# Design review: an antibody Fv against a BolA/IbaG family protein

Target, a gammaproteobacterial BolA/IbaG family protein, possibly one domain of a longer chain: MDLAQLEAEMRSVLDAETVELQQDGNRLTVRVIAACFVGLNRVKRQQKVYAFLNDFIADGTLHAVSIKALAPEESI
Starting design, an antibody Fv given as heavy chain (H:) and light chain (L:): VH: QVKLVQSGAEVKKPGASVKVSCKASGYIFDDYALAWVRQAPGQGLEWIGEILPGFGIINYAQKFQGRATMTADTSTSTVYMELSSLRSEDTAVYYCARYEDDNDGMGVWGQGTTVTVSS VL: DIQMTQSPSSLSASVGDRVTITCQASQDVYGNLNWYQQKPGKAPKLLIYYTSNLASGVPSRFSGSGSGTDYTFTISSLQPEDIATYYCQQSWAIPETFGGGTKVEIK

Predicted starting complex, target first:
Amino acid sequence: MDLAQLEAEMRSVLDAETVELQQDGNRLTVRVIAACFVGLNRVKRQQKVYAFLNDFIADGTLHAVSIKALAPEESI
Amino acid sequence: QVKLVQSGAEVKKPGASVKVSCKASGYIFDDYALAWVRQAPGQGLEWIGEILPGFGIINYAQKFQGRATMTADTSTSTVYMELSSLRSEDTAVYYCARYEDDNDGMGVWGQGTTVTVSS
Amino acid sequence: DIQMTQSPSSLSASVGDRVTITCQASQDVYGNLNWYQQKPGKAPKLLIYYTSNLASGVPSRFSGSGSGTDYTFTISSLQPEDIATYYCQQSWAIPETFGGGTKVEIK
Repeated sequence: MDLAQLEAEMRSVLDAETVELQQDGNRLTVRVIAACFVGLNRVKRQQKVYAFLNDFIADGTLHAVSIKALAPEESI
Repeated sequence: QVKLVQSGAEVKKPGASVKVSCKASGYIFDDYALAWVRQAPGQGLEWIGEILPGFGIINYAQKFQGRATMTADTSTSTVYMELSSLRSEDTAVYYCARYEDDNDGMGVWGQGTTVTVSS
Repeated sequence: DIQMTQSPSSLSASVGDRVTITCQASQDVYGNLNWYQQKPGKAPKLLIYYTSNLASGVPSRFSGSGSGTDYTFTISSLQPEDIATYYCQQSWAIPETFGGGTKVEIK
């Protein structure tokens, strides 16, 4: 799994102002700030992020994913 | 009213399995994630894992990977947690809890299911 | 895993006292820190999420603050109904982990 490529793809597709990825073995933490999250609840936001990760989950590269998906006005 | 109603108390022997159910009502089941959290007698809270039923996504704490199995039945709005190869230290109250829709807090809790593992 | 160290493990205070509970994470949780109240025989109840936000219906005498690894929960004026055990919980990384709890009693 190429984190730099994954970050670039997420930033481009989501038009995100922030994408931060931290990998610890087969666990990934994702922090994303993007306007596309405005009006979406937690699960809908997570779904948008999981769309980038499904292949890695399916092939066993990732076993657990923690997602923090924020609208720009929610970031600190 | 949002509610989580869990199955009744269980008494098991070491080496057995237990399956606890959690029936959700009063909200759109697929819009929320649920967690399982346990509490041994006189002890604190321990997160087991979470399930996003609408997408079939499950995250386990590594300690429970391979022993815990979470499933959901969207037609009945019910989640299940099965714990296998039980031992005495698995004696606890098992809670299901629903995450909020706009934060990562667990805002709605089931009443808890007591699981006792004794020989 | 992120370890959560909660202090004190127990305390006794009088009605009207200011009560302060601390929670230290073994690494930065970036404000993803929640507080729960649990009364004997009951499920936990969410009080505070994201460090300082009151959950719906929670009295304003409860508050939270902190950043990085160090977080604080405060009851500004202890009431009899606040007898409970209080837990911090980080929601930054899986597994989500809880502090050891603080039992609050009225003396």

## The site

BolA-family proteins are linked to iron-sulfur metabolism. The surface used here combines a helix carrying Arg42, Val43, Gln46, Gln47 and Tyr50 with strands that present Gln22, Arg27, Thr29, Arg31, Ala64, Val65, Ser66 and Lys68. It is rich in positive charge, with greasy patches between the charged residues. Every structure and every ranking below is computed, not measured, so any statement about binding is a forecast.

Residues carrying the H: or L: prefix belong to the binder, and numbering runs sequentially along each chain, not by an antibody scheme.

In the starting design, H:Glu50 and H:Asp104 pair with target Arg42, and H:Asp104 also pairs with target Lys68. H:Leu52, H:Phe55 and H:Ile57 cover the helix. On the light chain, L:Trp92 lies across target Thr29, Arg31 and Lys68. Each candidate below is compared with the running best, which at first is the starting design.

## H:Y32F with H:N59L

This candidate is expected to be a weaker binder than the running best, and neither swap is carried forward. H:Tyr32, in CDR-H1, only grazes target Val43. H:Asn59, in CDR-H2, does more: its side chain hydrogen-bonds to target Tyr50 and to the backbone of target Val65. Neither new side chain can be placed reliably in the model. A likely reason for the drop is that leucine cannot replace asparagine's hydrogen bonds, though H:Y32F came along and its share is unknown.

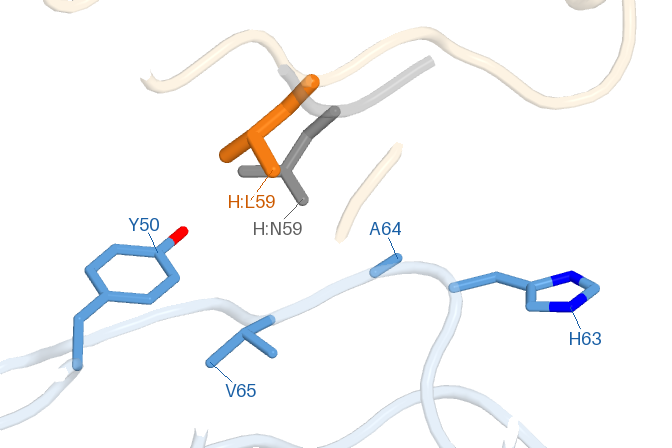
Swap H:N59L near target Tyr50, His63, Ala64 and Val65, with the old side chain in gray, the new one in orange and the target in blue. These views use one predicted model apiece and draw its polar contacts as dashes; the text counts only contacts that most of the models share.

## H:D104E with L:A93F

Here the forecast is a much weaker binder, and the running best stays as it was. H:Asp104, in CDR-H3, forms salt bridges with target Arg42 and Lys68 and lies against the lysine. L:Ala93, in CDR-L3, has slight contact with target Thr29 and Ser66. The model settles on no trustworthy position for either replacement. Glutamate keeps the negative charge, and phenylalanine is far bulkier than alanine, so added size is a plausible cause. The pair cannot show which swap matters more.

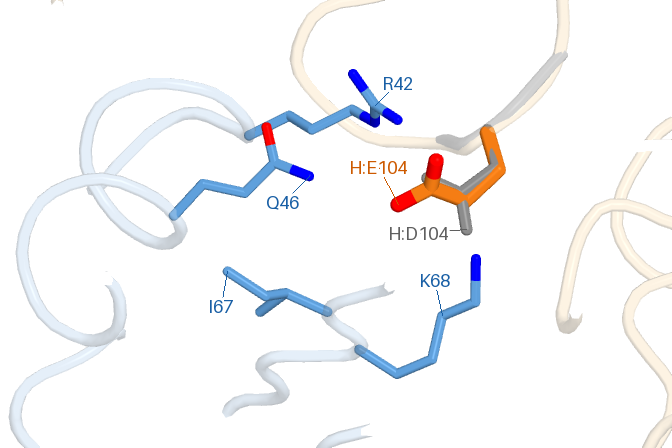
Swap H:D104E, laid onto the earlier design's pose, near target Arg42, Gln46, Ile67 and Lys68.

## L:I94K

This single swap is expected to be a much stronger binder, and L:Lys94 joins the running best. The isoleucine, in CDR-L3, sits against target Ala64 and Ser66, and its backbone hydrogen-bonds to target Arg27. The lysine keeps the Ser66 contact but gives up the other two, and its positive charge lies close to target Arg42. Elsewhere, H:Glu50 loses its salt bridge with Arg42, and H:Asp104 no longer rests against Lys68, although its salt bridges remain. These contacts do not explain the gain; if anything, they point the other way.

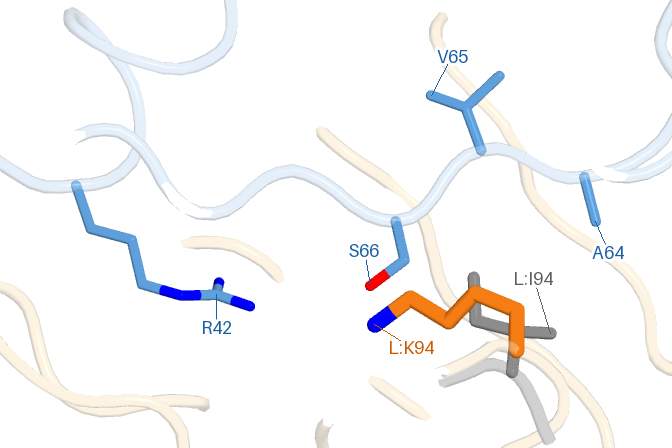
Swap L:I94K near target Arg42, Ala64, Val65 and Ser66.

## H:Y99V

Tested alone, this swap is expected to be a much weaker binder, and it is dropped. H:Tyr99, in CDR-H3, lies against target Arg42, and the valine still does. H:Leu52 even picks up target Val43, and the backbone of L:Lys94 gains a hydrogen bond to target Ser66. What disappears is the tyrosine's aromatic ring and hydroxyl, which probably suit the arginine better than a small aliphatic side chain.

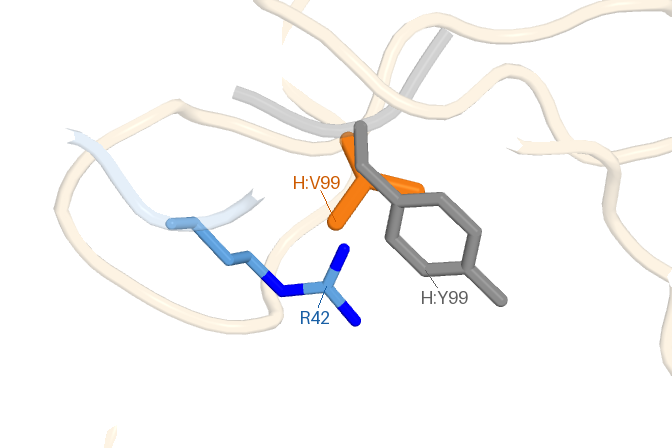
Swap H:Y99V beside target Arg42.

## H:I58K with H:Y99F

This candidate is expected to be a weaker binder, so both swaps are left out. H:Ile58, in CDR-H2, has little more than a passing touch with target His63, and the lysine holds no lasting contact with the target. H:Phe99 stays against target Arg42 as the tyrosine did. A backbone hydrogen bond to target Ser66 moves from L:Trp92 to L:Lys94. Loss of the tyrosine hydroxyl may contribute, but H:I58K changes polarity and charge at the same time, so the cause stays open.

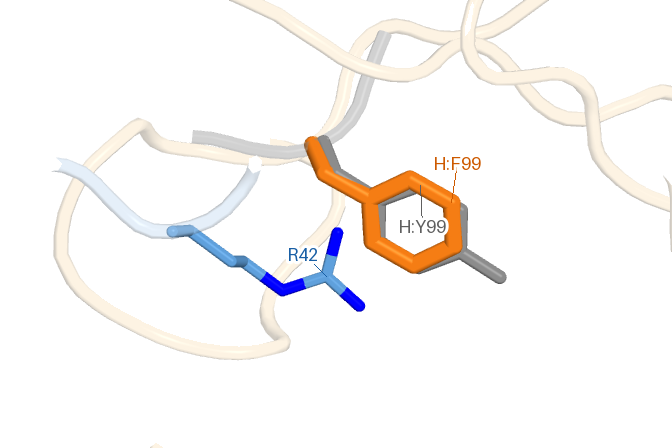
Swap H:Y99F beside target Arg42.

## H:F55R with L:S91Y and L:K94Q

A much weaker binder is expected from this trio, and none of it is kept. H:Phe55, in CDR-H2, covers target Val43 and Gln47; the arginine reaches only Gln47. L:Tyr91 preserves the backbone hydrogen bond to target Lys68 that L:Ser91 makes, and L:Gln94 hydrogen-bonds to target Ser66. The whole binder shifts on the target, however. H:Glu50 regains Arg42 and adds Gln46, and H:Leu52 finds Val43, while H:Asn59 loses both its hydrogen bonds and H:Asp101 loses its backbone pairing with Arg42. Giving up a greasy aromatic beside Val43 may be part of the cost, but three swaps at once hide the main cause.

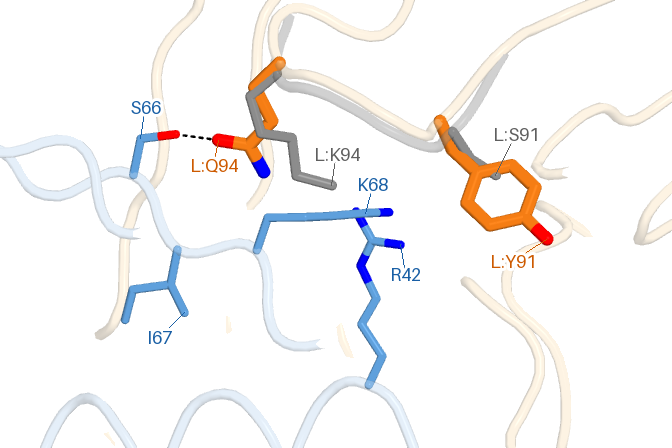
Swaps L:K94Q and L:S91Y near target Arg42, Ser66, Ile67 and Lys68, with the old binder laid onto the new pose.

## H:L52R with H:D104N and L:Y50T

This candidate, too, is expected to be a much weaker binder, and the running best is unchanged. H:Leu52, in CDR-H2, sits on target Gln46; H:Asp104 bridges target Arg42 and Lys68; L:Tyr50, in CDR-L2, just reaches target Ile76. None of the three replacements has a dependable position. Asparagine has no charge to offer the two basic residues, which probably hurts, though the other swaps may also contribute.

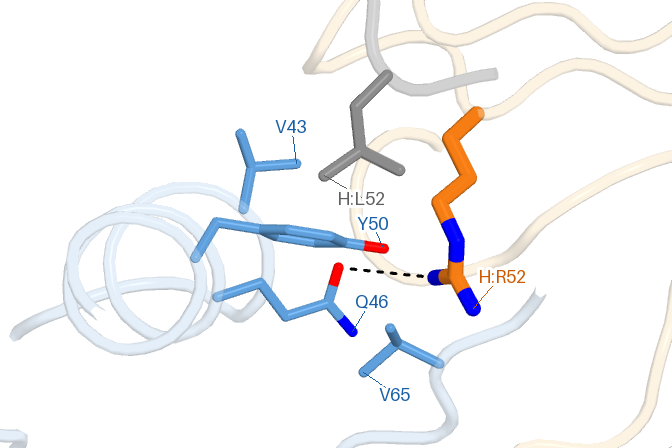
Swap H:L52R near target Val43, Gln46, Tyr50 and Val65.

## H:Y32V with L:S91H

The prediction is for a much weaker binder, and both swaps are set aside. H:Val32 touches target Val43 as lightly as the tyrosine does. L:His91 keeps the backbone hydrogen bond to target Lys68 and adds another hydrogen bond to the same residue. On contacts alone this looks like a small improvement, so they do not explain the result. The extra bulk of histidine is one possible cost.

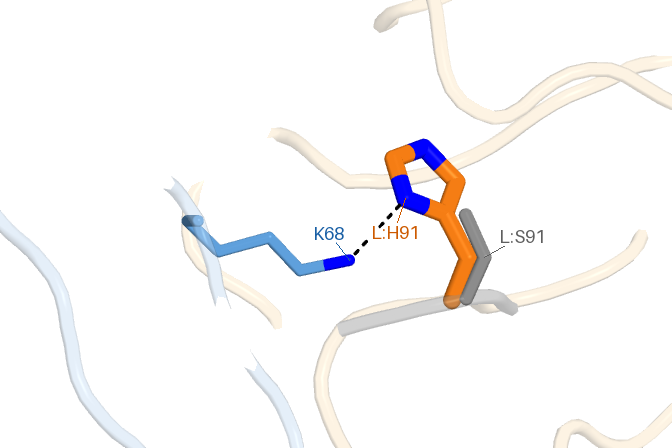
Swap L:S91H beside target Lys68.

## H:A33S

This swap is expected to bind about as well as the running best, and it is not carried forward. H:Ala33, in CDR-H1, makes light contact with target Arg42 and Val43. The serine hydrogen-bonds to Arg42, and H:Glu50 recovers its salt bridge there. On the light chain, the backbone hydrogen bond to target Ser66 passes from L:Trp92 to L:Lys94. More polar contact with Arg42 thus brings no predicted gain, and the contacts do not say why.

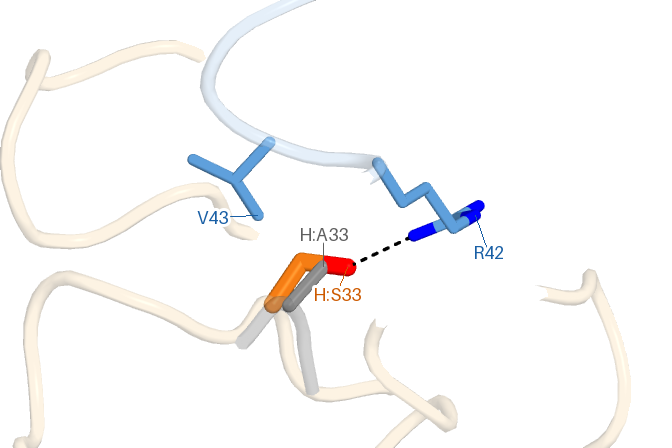
Swap H:A33S near target Arg42 and Val43.

## H:Y99W

On its own, this swap is expected to be a much weaker binder, and H:Tyr99 stays. The tyrosine rests against target Arg42, whereas the tryptophan has no position the model can support. It is aromatic but larger, and it lacks the hydroxyl, so size is a likely obstacle.

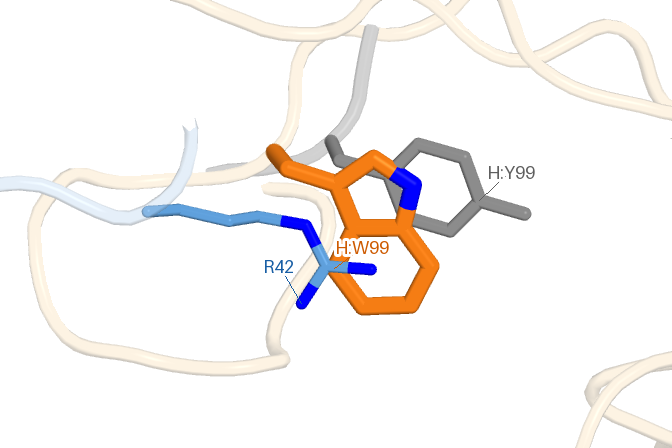
Swap H:Y99W beside target Arg42.

## H:Y32F with H:N103G

A much weaker binder is expected, and neither swap is retained. H:Phe32 still brushes target Val43, and H:Gly103, in CDR-H3, still has slight contact with target Arg42. The changes are next door: H:Asp101 trades its backbone pairing with Arg42 for a side-chain hydrogen bond to the Arg42 backbone, and it also meets target Asn41. L:Tyr30 gains a hydrogen bond to target Gln22. This balance does not account for so large a drop.

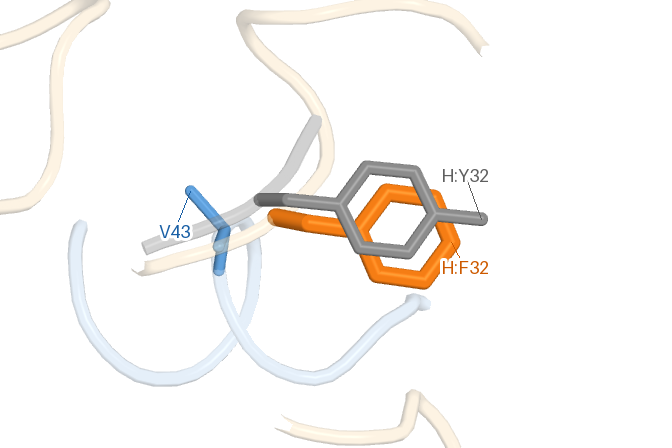
Swap H:Y32F beside target Val43.

## H:D30T with H:D31Y

This candidate is expected to be a weaker binder, and both aspartates remain. H:Asp30 and H:Asp31 sit in CDR-H1. The first only skims target Val43, and the threonine does the same. The second lies near target Asn41, Val43 and Lys44; its tyrosine replacement gains a backbone hydrogen bond to Asn41, and H:Leu52 now meets Val43. Losing H:Asp31's negative charge near Lys44 may outweigh those gains.

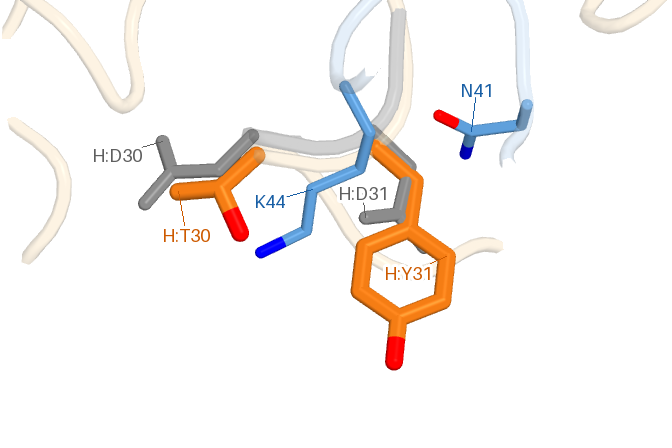
Swaps H:D31Y and H:D30T near target Asn41 and Lys44.

## H:L52T with L:N32Y

The pair is expected to be a much stronger binder, and both swaps enter the running best. H:Thr52 turns from target Gln46 to Val43. L:Tyr32, in CDR-L1, lies against target Lys68 as the asparagine did. Nearby, L:Tyr30 and L:Trp92 each gain a hydrogen bond to target Gln22, and L:Trp92 also rests on it, while H:Asn59 loses its bond to target Tyr50. An aromatic ring probably suits the long lysine side chain, but the pair does not reveal how much each swap gives.

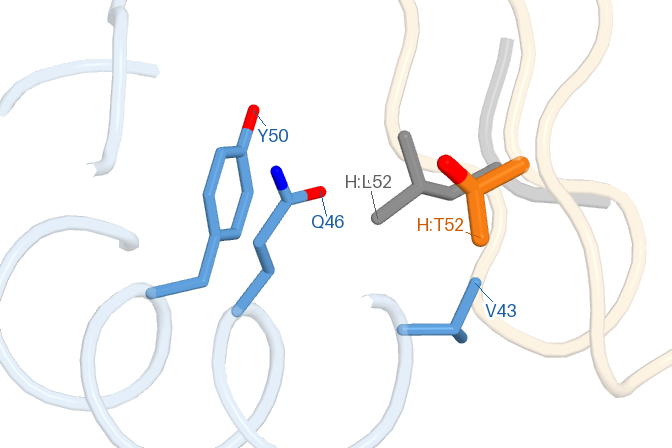
Swap H:L52T near target Val43, Gln46 and Tyr50.

## H:D30L with H:I57L and L:S91A

Together these are expected to be a stronger binder, and all three are carried forward. H:Leu30 touches target Val43 as lightly as the aspartate did. H:Ile57, in CDR-H2, sits against target Tyr50; the leucine does too and adds Val65. L:Ala91 keeps its backbone hydrogen bond to target Lys68. The wider greasy contact of H:Leu57 is a reasonable source of the gain, though the trio does not isolate it.

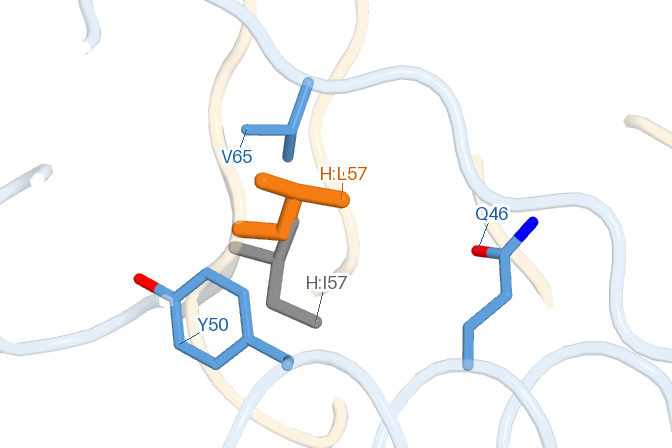
Swap H:I57L near target Gln46, Tyr50 and Val65.

## H:Y99S with L:Y32I

This candidate is expected to be a weaker binder, and both tyrosines stay. H:Ser99 scarcely meets target Arg42, and L:Ile32 has only marginal contact with target Lys68. H:Asp101 loses its backbone pairing with Arg42, despite new hydrogen bonds from H:Asp31 to Asn41 and from the H:Glu100 backbone to Arg42. L:Lys94 moves away from Arg42 and onto Val65. Losing two aromatic rings beside basic residues is a likely cause, with the shares unresolved.

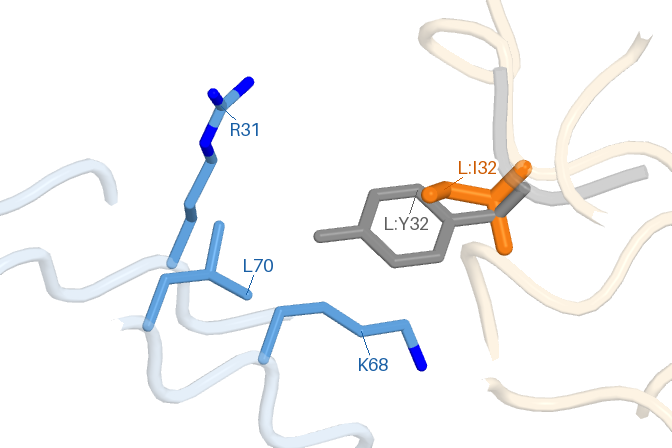
Swap L:Y32I near target Arg31, Lys68 and Leu70.

## L:A93I

Tried alone, this swap is expected to be a weaker binder, and L:Ala93 is kept. Both side chains make only light contact with target Thr29 and Ser66. The loss is in the neighbors: L:Tyr30 gives up target Gln22 entirely, and L:Trp92 loses its hydrogen bond there, while the L:Lys94 backbone gains one to Ser66. The bulkier isoleucine probably disturbs the loop's fit.

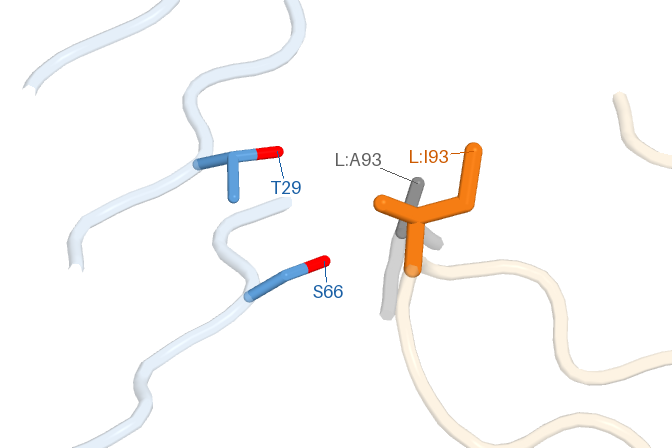
Swap L:A93I near target Thr29 and Ser66.

## The overall best

The best design combines L:I94K, H:L52T, L:N32Y, H:D30L, H:I57L and L:S91A, and it is expected to be a much stronger binder than the starting design.

Final design, heavy and light chains: VH: QVKLVQSGAEVKKPGASVKVSCKASGYIFLDYALAWVRQAPGQGLEWIGEITPGFGLINYAQKFQGRATMTADTSTSTVYMELSSLRSEDTAVYYCARYEDDNDGMGVWGQGTTVTVSS VL: DIQMTQSPSSLSASVGDRVTITCQASQDVYGYLNWYQQKPGKAPKLLIYYTSNLASGVPSRFSGSGSGTDYTFTISSLQPEDIATYYCQQAWAKPETFGGGTKVEIK

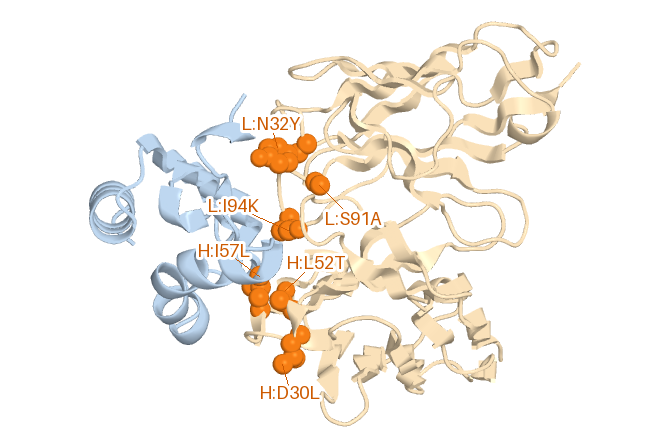
The whole final complex, with the target in pale blue, the binder in pale orange and the side chains that differ from the start as orange spheres.

## What this target wants from a binder

Around target Arg42 and Lys68, the predictions favor aspartate at H:104. Both replacements, one longer and one uncharged, came with much weaker forecasts, although always alongside other swaps. They also favor tyrosine at H:99: valine and tryptophan fail there on their own, and phenylalanine and serine fare worse in company. Ring, hydroxyl and moderate size seem to be wanted together.

Over the helix and the neighboring strand, CDR-H2 appears to want greasy side chains at H:55 and H:57, with leucine at H:57 in the best design, and a hydrogen-bonding asparagine at H:59. Threonine at H:52 belongs to a much improved pair, so a large side chain is not required there.

On the light chain, L:Trp92 spans target Gln22, Thr29, Arg31 and Lys68, and L:Tyr32 adds an aromatic surface against Lys68. Small residues suit L:91 and L:93: bulk at 93 is unfavorable on its own, while at 91 the evidence comes only from combined swaps. Lysine at L:94 has the clearest single benefit, yet its contacts do not explain it, so it is better kept than treated as a general rule about charge.

The predictions advise against removing the negative charge at H:104, changing the size of H:Tyr99 or crowding L:93. They also caution against counting new hydrogen bonds as progress, since several candidates gained them and were still expected to bind no better.